# Mutating a minibinder against a YgjP-like metallopeptidase domain

We begin with an 81-residue helical minibinder, modelled against a YgjP-like metallopeptidase domain-containing protein from Pseudomonadota.

Starting design: NAVLAFFFTEREVRAMSNEQKAQYFLLILEEIAKESEDYRRLFERAHRVFERYKAGEISAEESDRRFFGFYREFMRLWAAQ

Target: MKSSQYPAQDLKRRVLAWAVKLKVNPRAVRVQDMHRKWGSCSSTGTITLASDLLDQEQRFQDYVIVHELLHLRFATHGRMFKALMSAYVPGWRAMEGMGQHRICRKYRSTRSTV

A model of the two together, with the target as the first chain:
Amino acid sequence: MKSSQYPAQDLKRRVLAWAVKLKVNPRAVRVQDMHRKWGSCSSTGTITLASDLLDQEQRFQDYVIVHELLHLRFATHGRMFKALMSAYVPGWRAMEGMGQHRICRKYRSTRSTV
Amino acid sequence: NAVLAFFFTEREVRAMSNEQKAQYFLLILEEIAKESEDYRRLFERAHRVFERYKAGEISAEESDRRFFGFYREFMRLWAAQ
């Protein structure tokens, strides 16, 4: 068992666990350098997470993961998106405004959900 | 092996042994088993096979064959959600 050979894999497995819980189907999960945002959801259903998200508190990791996964179903931060965020990540609004060095964004020129 | 494609590039999957692929599959299943009875039952079956393989009770070839079936079952459950 060589978990240190794949340091991002705990995070990726949590993405899949959240996907099962939320009943959404990402096409792929990637962890890579991202400097302007913590995560993204592509129009094809790929979830990408910043590699330095691994260094953040688990509550913040869950916030980013759920935020991006919900974009597989909801293109905007409307009422249903916010209701689901509140149900699954209690206190999420504090994390949105806590002054992290970057904020999760949806794509502006391509679809960020399925 | 479609389940690993969610997590790894094609290059990374090609670099893995069949034992490594099974180990990663079990880690994936263990995590998601908490969210679904179907995935929990699949995890228990796959984990038992892997334990028998590690104990020398079944061959690598038999373990590989059984894991092929488990990967297909995973994809069927995934497609149904």

The binder's third helix lies against a target helix: binder Leu27, Ile28 and Glu31 gather around target Arg13, while binder Ile32 and Glu35 together cover target Leu16, Ala17, Val20 and Lys21. From the binder's first helix, Phe6 meets target Arg27, and Phe7 meets target Lys12, Arg13 and Leu16. Further along, binder Tyr39 touches target Val20, and binder Trp78 and Gln81 reach the target loop from Val24 to Pro26.

Every structure and every effect on binding here is a computational prediction, not a measurement. Each mutant is made from the baseline, the best binder so far, and compared with it.

1. Would swapping the baseline for the Phe8 to Asp mutant improve our design? Result: No, it is predicted to be a lateral change, and Phe8 stays. This loop residue rests against target Tyr6 and Gln9, whereas Asp finds no lasting partner. Binder Phe7 also loses target Arg13, but binder Trp78 and Ala79 gain hydrogen bonds to the target loop, which may offset the losses.

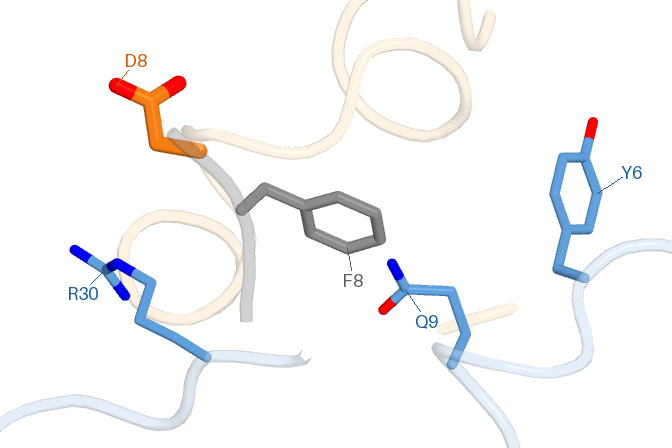
Binder Phe8 (gray) to Asp (orange), with target Tyr6, Gln9 and Arg30 in blue. Only one of the repeated predictions is pictured each time, with dashes for its possible hydrogen bonds; some don't hold up in repeat predictions, and the text doesn't count them.

2. Does Phe7 to Lys improve complementarity at the interface? Result: No, predicted binding worsens greatly, so we keep Phe7. Its ring lies against target Lys12, Arg13 and Leu16, and with Lys the binder can no longer be placed reliably. A likely reason is that a nonpolar contact gives way to a positive charge beside two positive target residues.

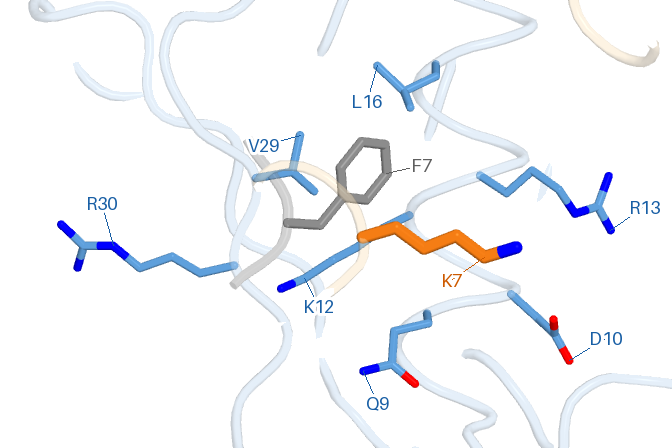
Phe7 to Lys, with target Lys12, Arg13 and Leu16.

3. Would the Ile32 to Trp mutant bind better or worse than the baseline? Result: Far worse, by prediction, and Ile32 stays. From the third helix, Ile fits against a nonpolar patch formed by target Leu16, Ala17 and Val20. The mutant yields no dependable binding arrangement, suggesting that an indole ring is too large for the space between the helices.

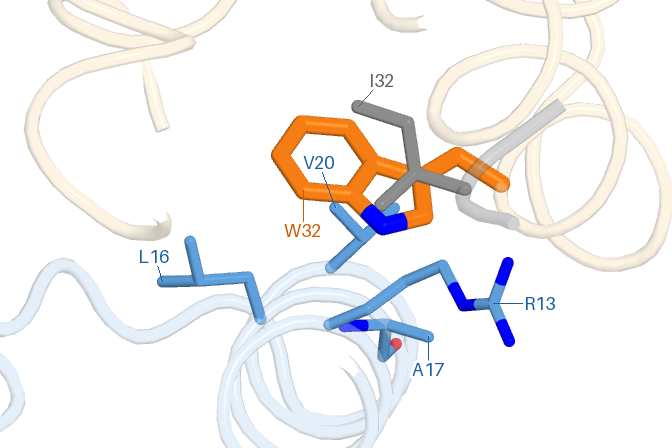
Ile32 to Trp, with target Leu16, Ala17 and Val20.

4. What is the net effect of Phe6 to Leu? Result: A large net gain in predicted binding, and this mutant becomes the baseline. Leu keeps the contact with target Arg27, while its backbone now hydrogen bonds to the backbone of target Val29 and to target Arg30. The smaller side chain may let the first helix settle against this target strand. Binder Trp78, Ala79 and Gln81 also gain contacts with the target loop.

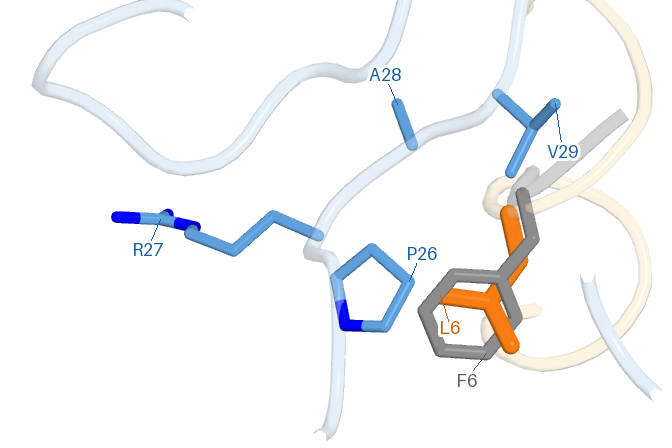
Phe6 to Leu, with target Arg27, Ala28 and Val29.

5. How would you categorise Tyr24 to Glu: affinity-enhancing, affinity-reducing or affinity-neutral? Result: Affinity-enhancing in the prediction, so Glu24 joins Leu6 in the baseline. Before the mutation, this third-helix Tyr only grazes target Gln9. Glu forms a salt bridge with target Arg13, and giving that positive side chain a negative partner plausibly explains the gain.

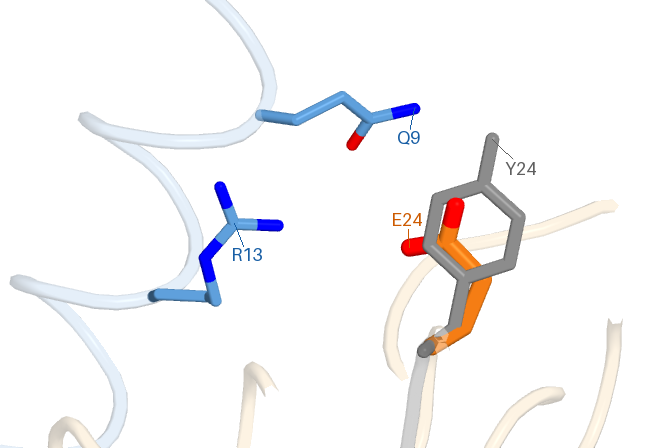
Tyr24 to Glu, with target Gln9 and Arg13.

6. True or false: Tyr39 to Gln makes a weaker binder? Result: True, it is predicted to be much weaker, and Tyr39 stays. Tyr reaches from the fourth helix to target Val20, while Gln holds no stable contact with the target. The ring probably covers the edge of the nonpolar patch in a way that a smaller, polar side chain cannot.

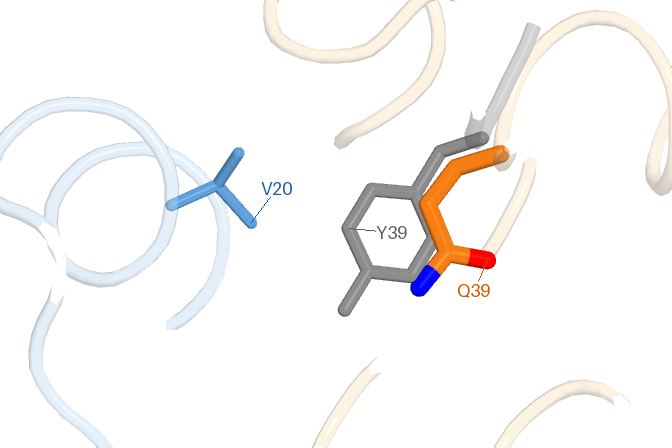
Tyr39 to Gln, with target Val20.

7. Would the Leu6 to Val mutant be an improvement on the baseline? Result: No, it is a predicted setback, so Leu6 remains. Val preserves the contact with target Arg27 and both backbone hydrogen bonds, and even adds contacts with target Leu16 and Ala28. The contacts therefore do not explain the loss. Perhaps Val, which branches right beside the backbone, suits this helical position less well.

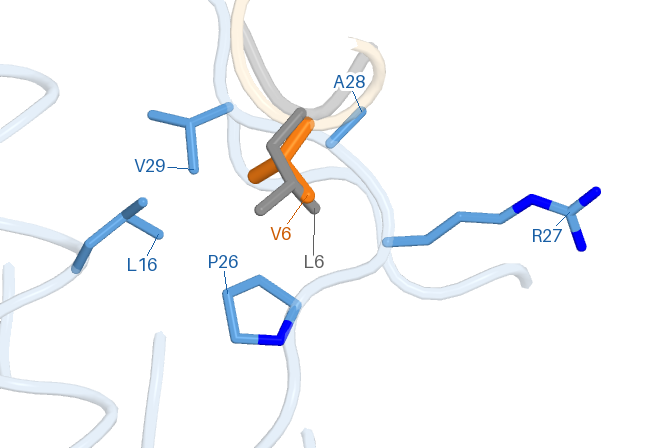
Leu6 to Val, with target Leu16, Arg27, Ala28 and Val29.

8. Does Phe7 to Tyr make a better fit with the target? Result: No, computed binding is essentially unchanged, and we keep Phe7. Tyr retains target Lys12, Arg13 and Leu16, reaches target Gln9 and Val29, and hydrogen bonds to that same arginine. However, its backbone bond to target Arg30 disappears, and contacts elsewhere both come and go. Touching more residues need not make a better interface.

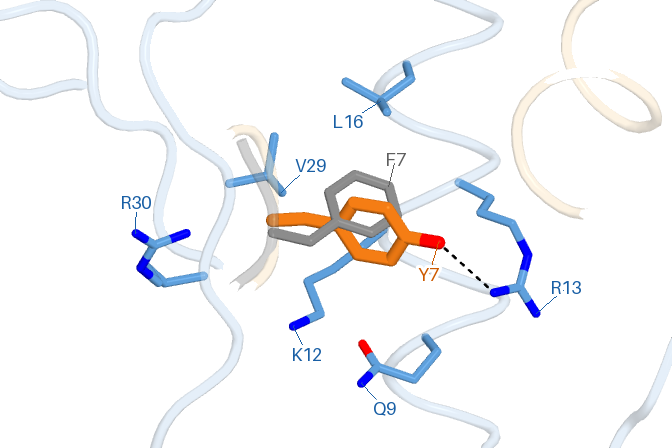
Phe7 to Tyr, with target Gln9, Lys12, Arg13, Leu16 and Val29.

9. With Leu6 and Glu24 now in the binder, would Ile32 to Trp bind better or worse than the baseline? Result: Again far worse in the prediction, and Ile32 stays. Ile still sits on target Leu16, Ala17 and Val20, and Trp again leaves the binder's placement uncertain. The mutations elsewhere apparently make no extra room here.

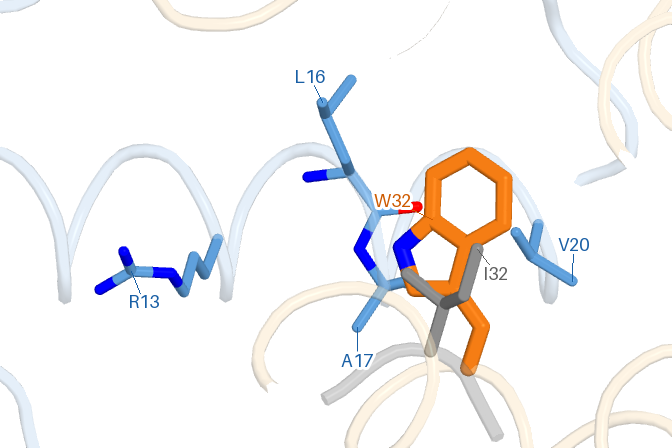
Ile32 to Trp, with target Arg13, Leu16, Ala17 and Val20.

10. What does Leu6 to Lys do to binding overall? Result: No net effect is predicted, so Leu6 remains. Lys trades the contact with target Arg27 for a hydrogen bond to the backbone of target Pro26, and keeps its own backbone bonds to target Val29 and Arg30. Set beside Phe and Val, this suggests that the position prefers a flexible, nonaromatic side chain with no branch next to the backbone.

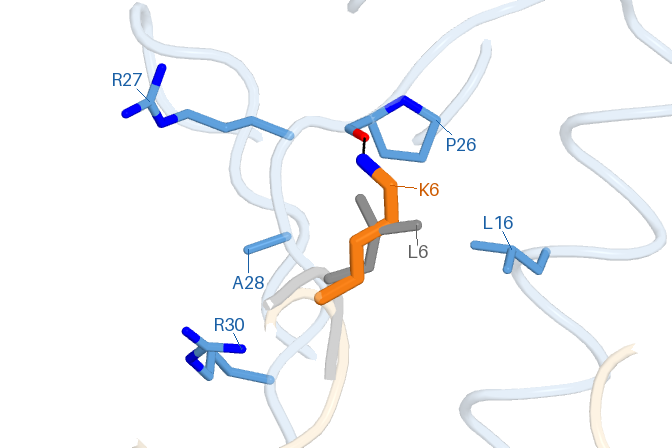
Leu6 to Lys, with target Pro26, Arg27 and Arg30.

11. Is Glu35 to Trp affinity-enhancing, affinity-reducing or affinity-neutral? Result: Strongly affinity-reducing, as computed, and the mutant is set aside. In the third helix, Glu lies against target Ala17, Val20 and Lys21. With Trp, no trustworthy complex emerges. This position is one turn from binder Ile32, and the helices probably run too close here as well for so large a ring.

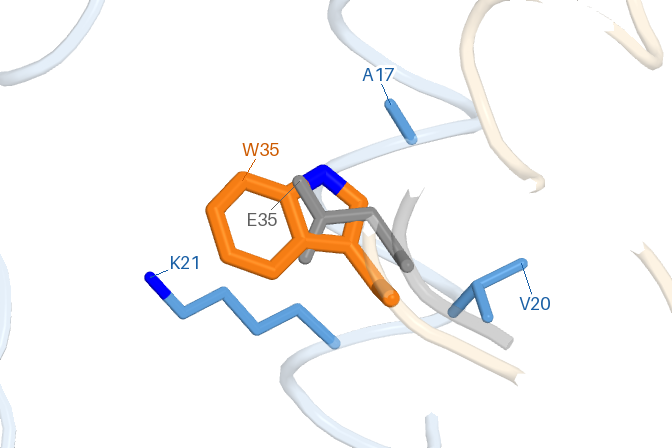
Glu35 to Trp, with target Ala17, Val20 and Lys21.

12. True or false: Ile28 to Gln weakens binding? Result: True, predicted binding falls sharply, and Ile28 stays. Both side chains touch target Arg13 from the third helix, so the contacts alone offer no explanation. One possibility is that the site is partly buried, where a polar amide would give up water without finding good hydrogen bond partners.

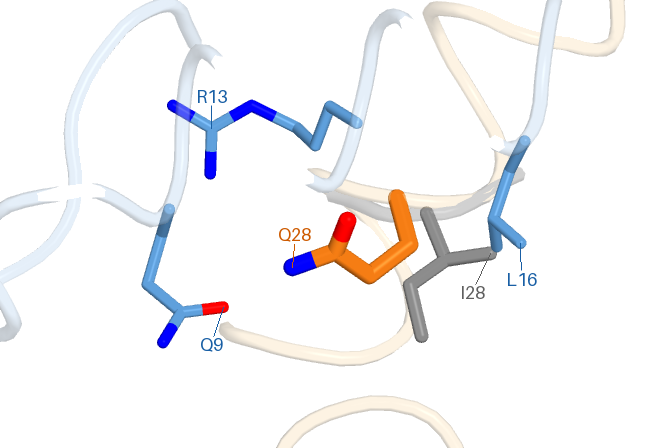
Ile28 to Gln, with target Gln9, Arg13 and Leu16.

13. Would trading the baseline for the Glu35 to Val mutant improve our design? Result: Yes, it is a predicted improvement, and Val35 is carried forward. Glu touches target Ala17, Val20 and Lys21, though it forms no salt bridge with the lysine. Val touches only the alanine. Given the outcome with Trp, a side chain that is both compact and nonpolar seems the better match for that small methyl group.

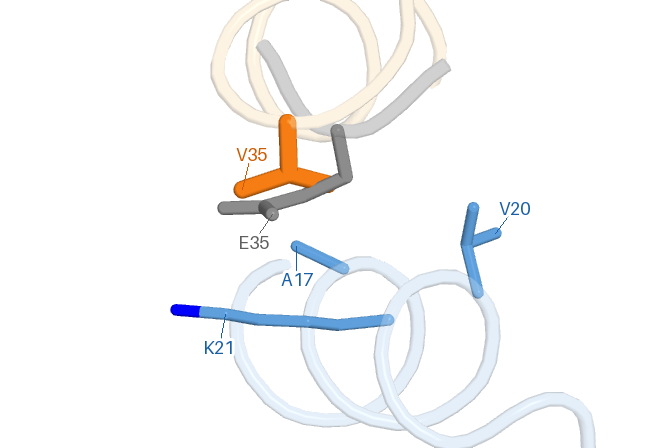
Glu35 to Val, with target Ala17, Val20 and Lys21.

14. Does Gln81 to Leu improve complementarity with the target? Result: No, modelled binding is about the same, and Gln81 stays. At the binder's C terminus, Gln touches target Val20 and Lys23 and hydrogen bonds to the backbone of target Val24. Leu gives up that bond but extends its packing to target Val24 and Asn25. Along with shifts elsewhere in the interface, the exchange appears to balance out.

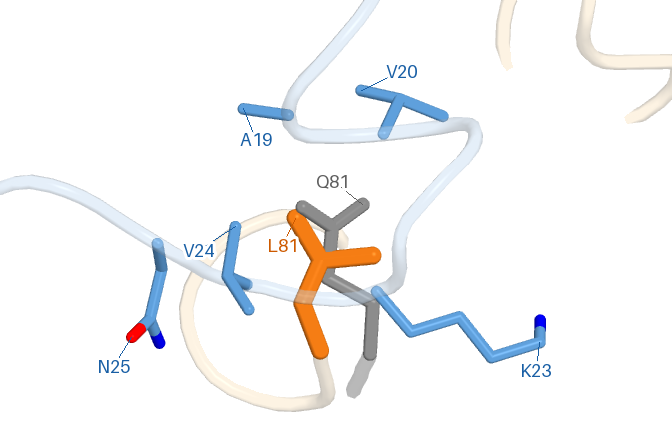
Gln81 to Leu, with target Val20, Lys23, Val24 and Asn25.

15. Should we expect the Leu27 to Val mutant to bind better or worse than the baseline? Result: Much worse, according to the prediction, so we keep Leu27. Leu spans target Met1, Ser3 and Arg13, whereas the shorter Val reaches only the arginine. Binder Ile28, Glu31 and Ile32 also lose target Arg13, Arg14 and Ala17, respectively, which suggests that Leu helps seat the whole third helix.

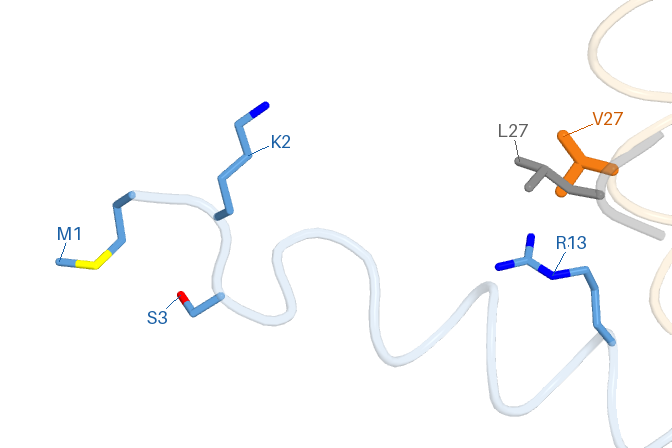
Leu27 to Val, with target Met1, Ser3 and Arg13.

16. What is the net effect when we change Glu31 to Arg? Result: A net loss in predicted binding, and Glu31 stays. Glu lies against target Arg13 and Arg14. Arg still touches the first but brings its positive charge close to the second, so repulsion is the likely cost. Neighbouring binder Ile32 also loses its contact with target Ala17.

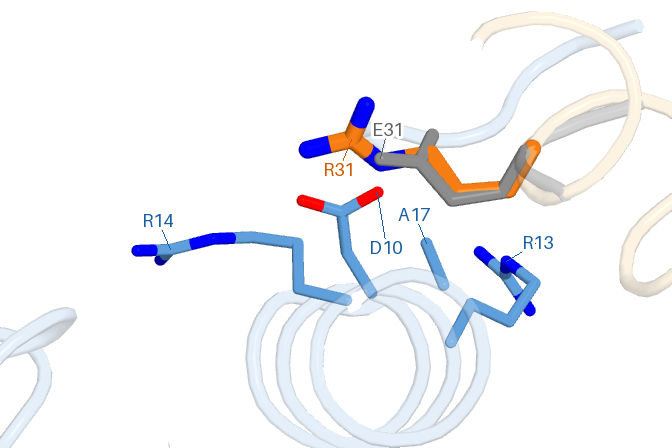
Glu31 to Arg, with target Arg13, Arg14 and Ala17.

17. Where does Phe7 to Val belong: affinity-enhancing, affinity-reducing or affinity-neutral? Result: It is predicted to be affinity-enhancing, and Val7 enters the baseline. Val keeps the packing against target Lys12 and Leu16 and the backbone bond to that lysine, but lets go of target Gln9, Arg13 and Arg30. The backbone of binder Phe8 now bonds to target Arg30, and binder Ile28 reaches target Leu16. A smaller side chain that is still nonpolar may let its neighbours settle closer.

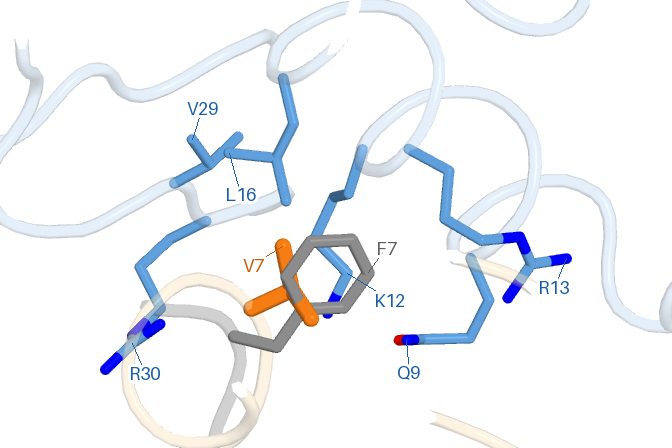
Phe7 to Val, with target Gln9, Lys12, Arg13, Leu16 and Arg30.

The best design overall carries Phe6 to Leu, Phe7 to Val, Tyr24 to Glu and Glu35 to Val. It is predicted to bind far better than the start, and its interface is modelled with confidence.

Final design: NAVLALVFTEREVRAMSNEQKAQEFLLILEEIAKVSEDYRRLFERAHRVFERYKAGEISAEESDRRFFGFYREFMRLWAAQ

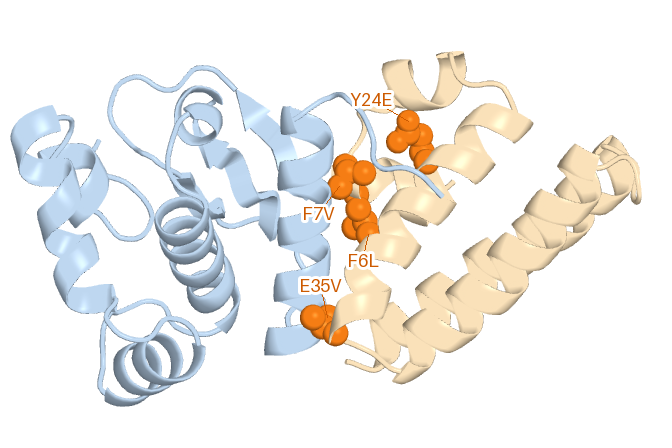
The final complex, with the target in pale blue, the binder in pale orange and the side chains that differ from the start as orange spheres.

So what does this target want from a binder? Around target Leu16, Ala17 and Val20, the predictions favor compact nonpolar side chains, namely binder Val7, Ile28, Ile32 and Val35, with the ring of Tyr39 alongside. Near target Arg13 and Arg14 they favor negative charge, from binder Glu24 and Glu31, and they favor the reach of binder Leu27 toward the target's N terminus. Beside target Val29 and Arg30, Leu or Lys at binder position 6 serves best, with backbone hydrogen bonds to the strand. Binder Trp78 lies on the target loop but is untested, while positions 8 and 81 tolerate the mutations tried.

In the binder, the predictions argue against Trp at 32 or 35, positive charge at 7 or 31, Gln at 28 or 39, Val at 27, and Phe or Val at 6. Throughout, they favor matching size and charge to the local surface over simply adding contacts.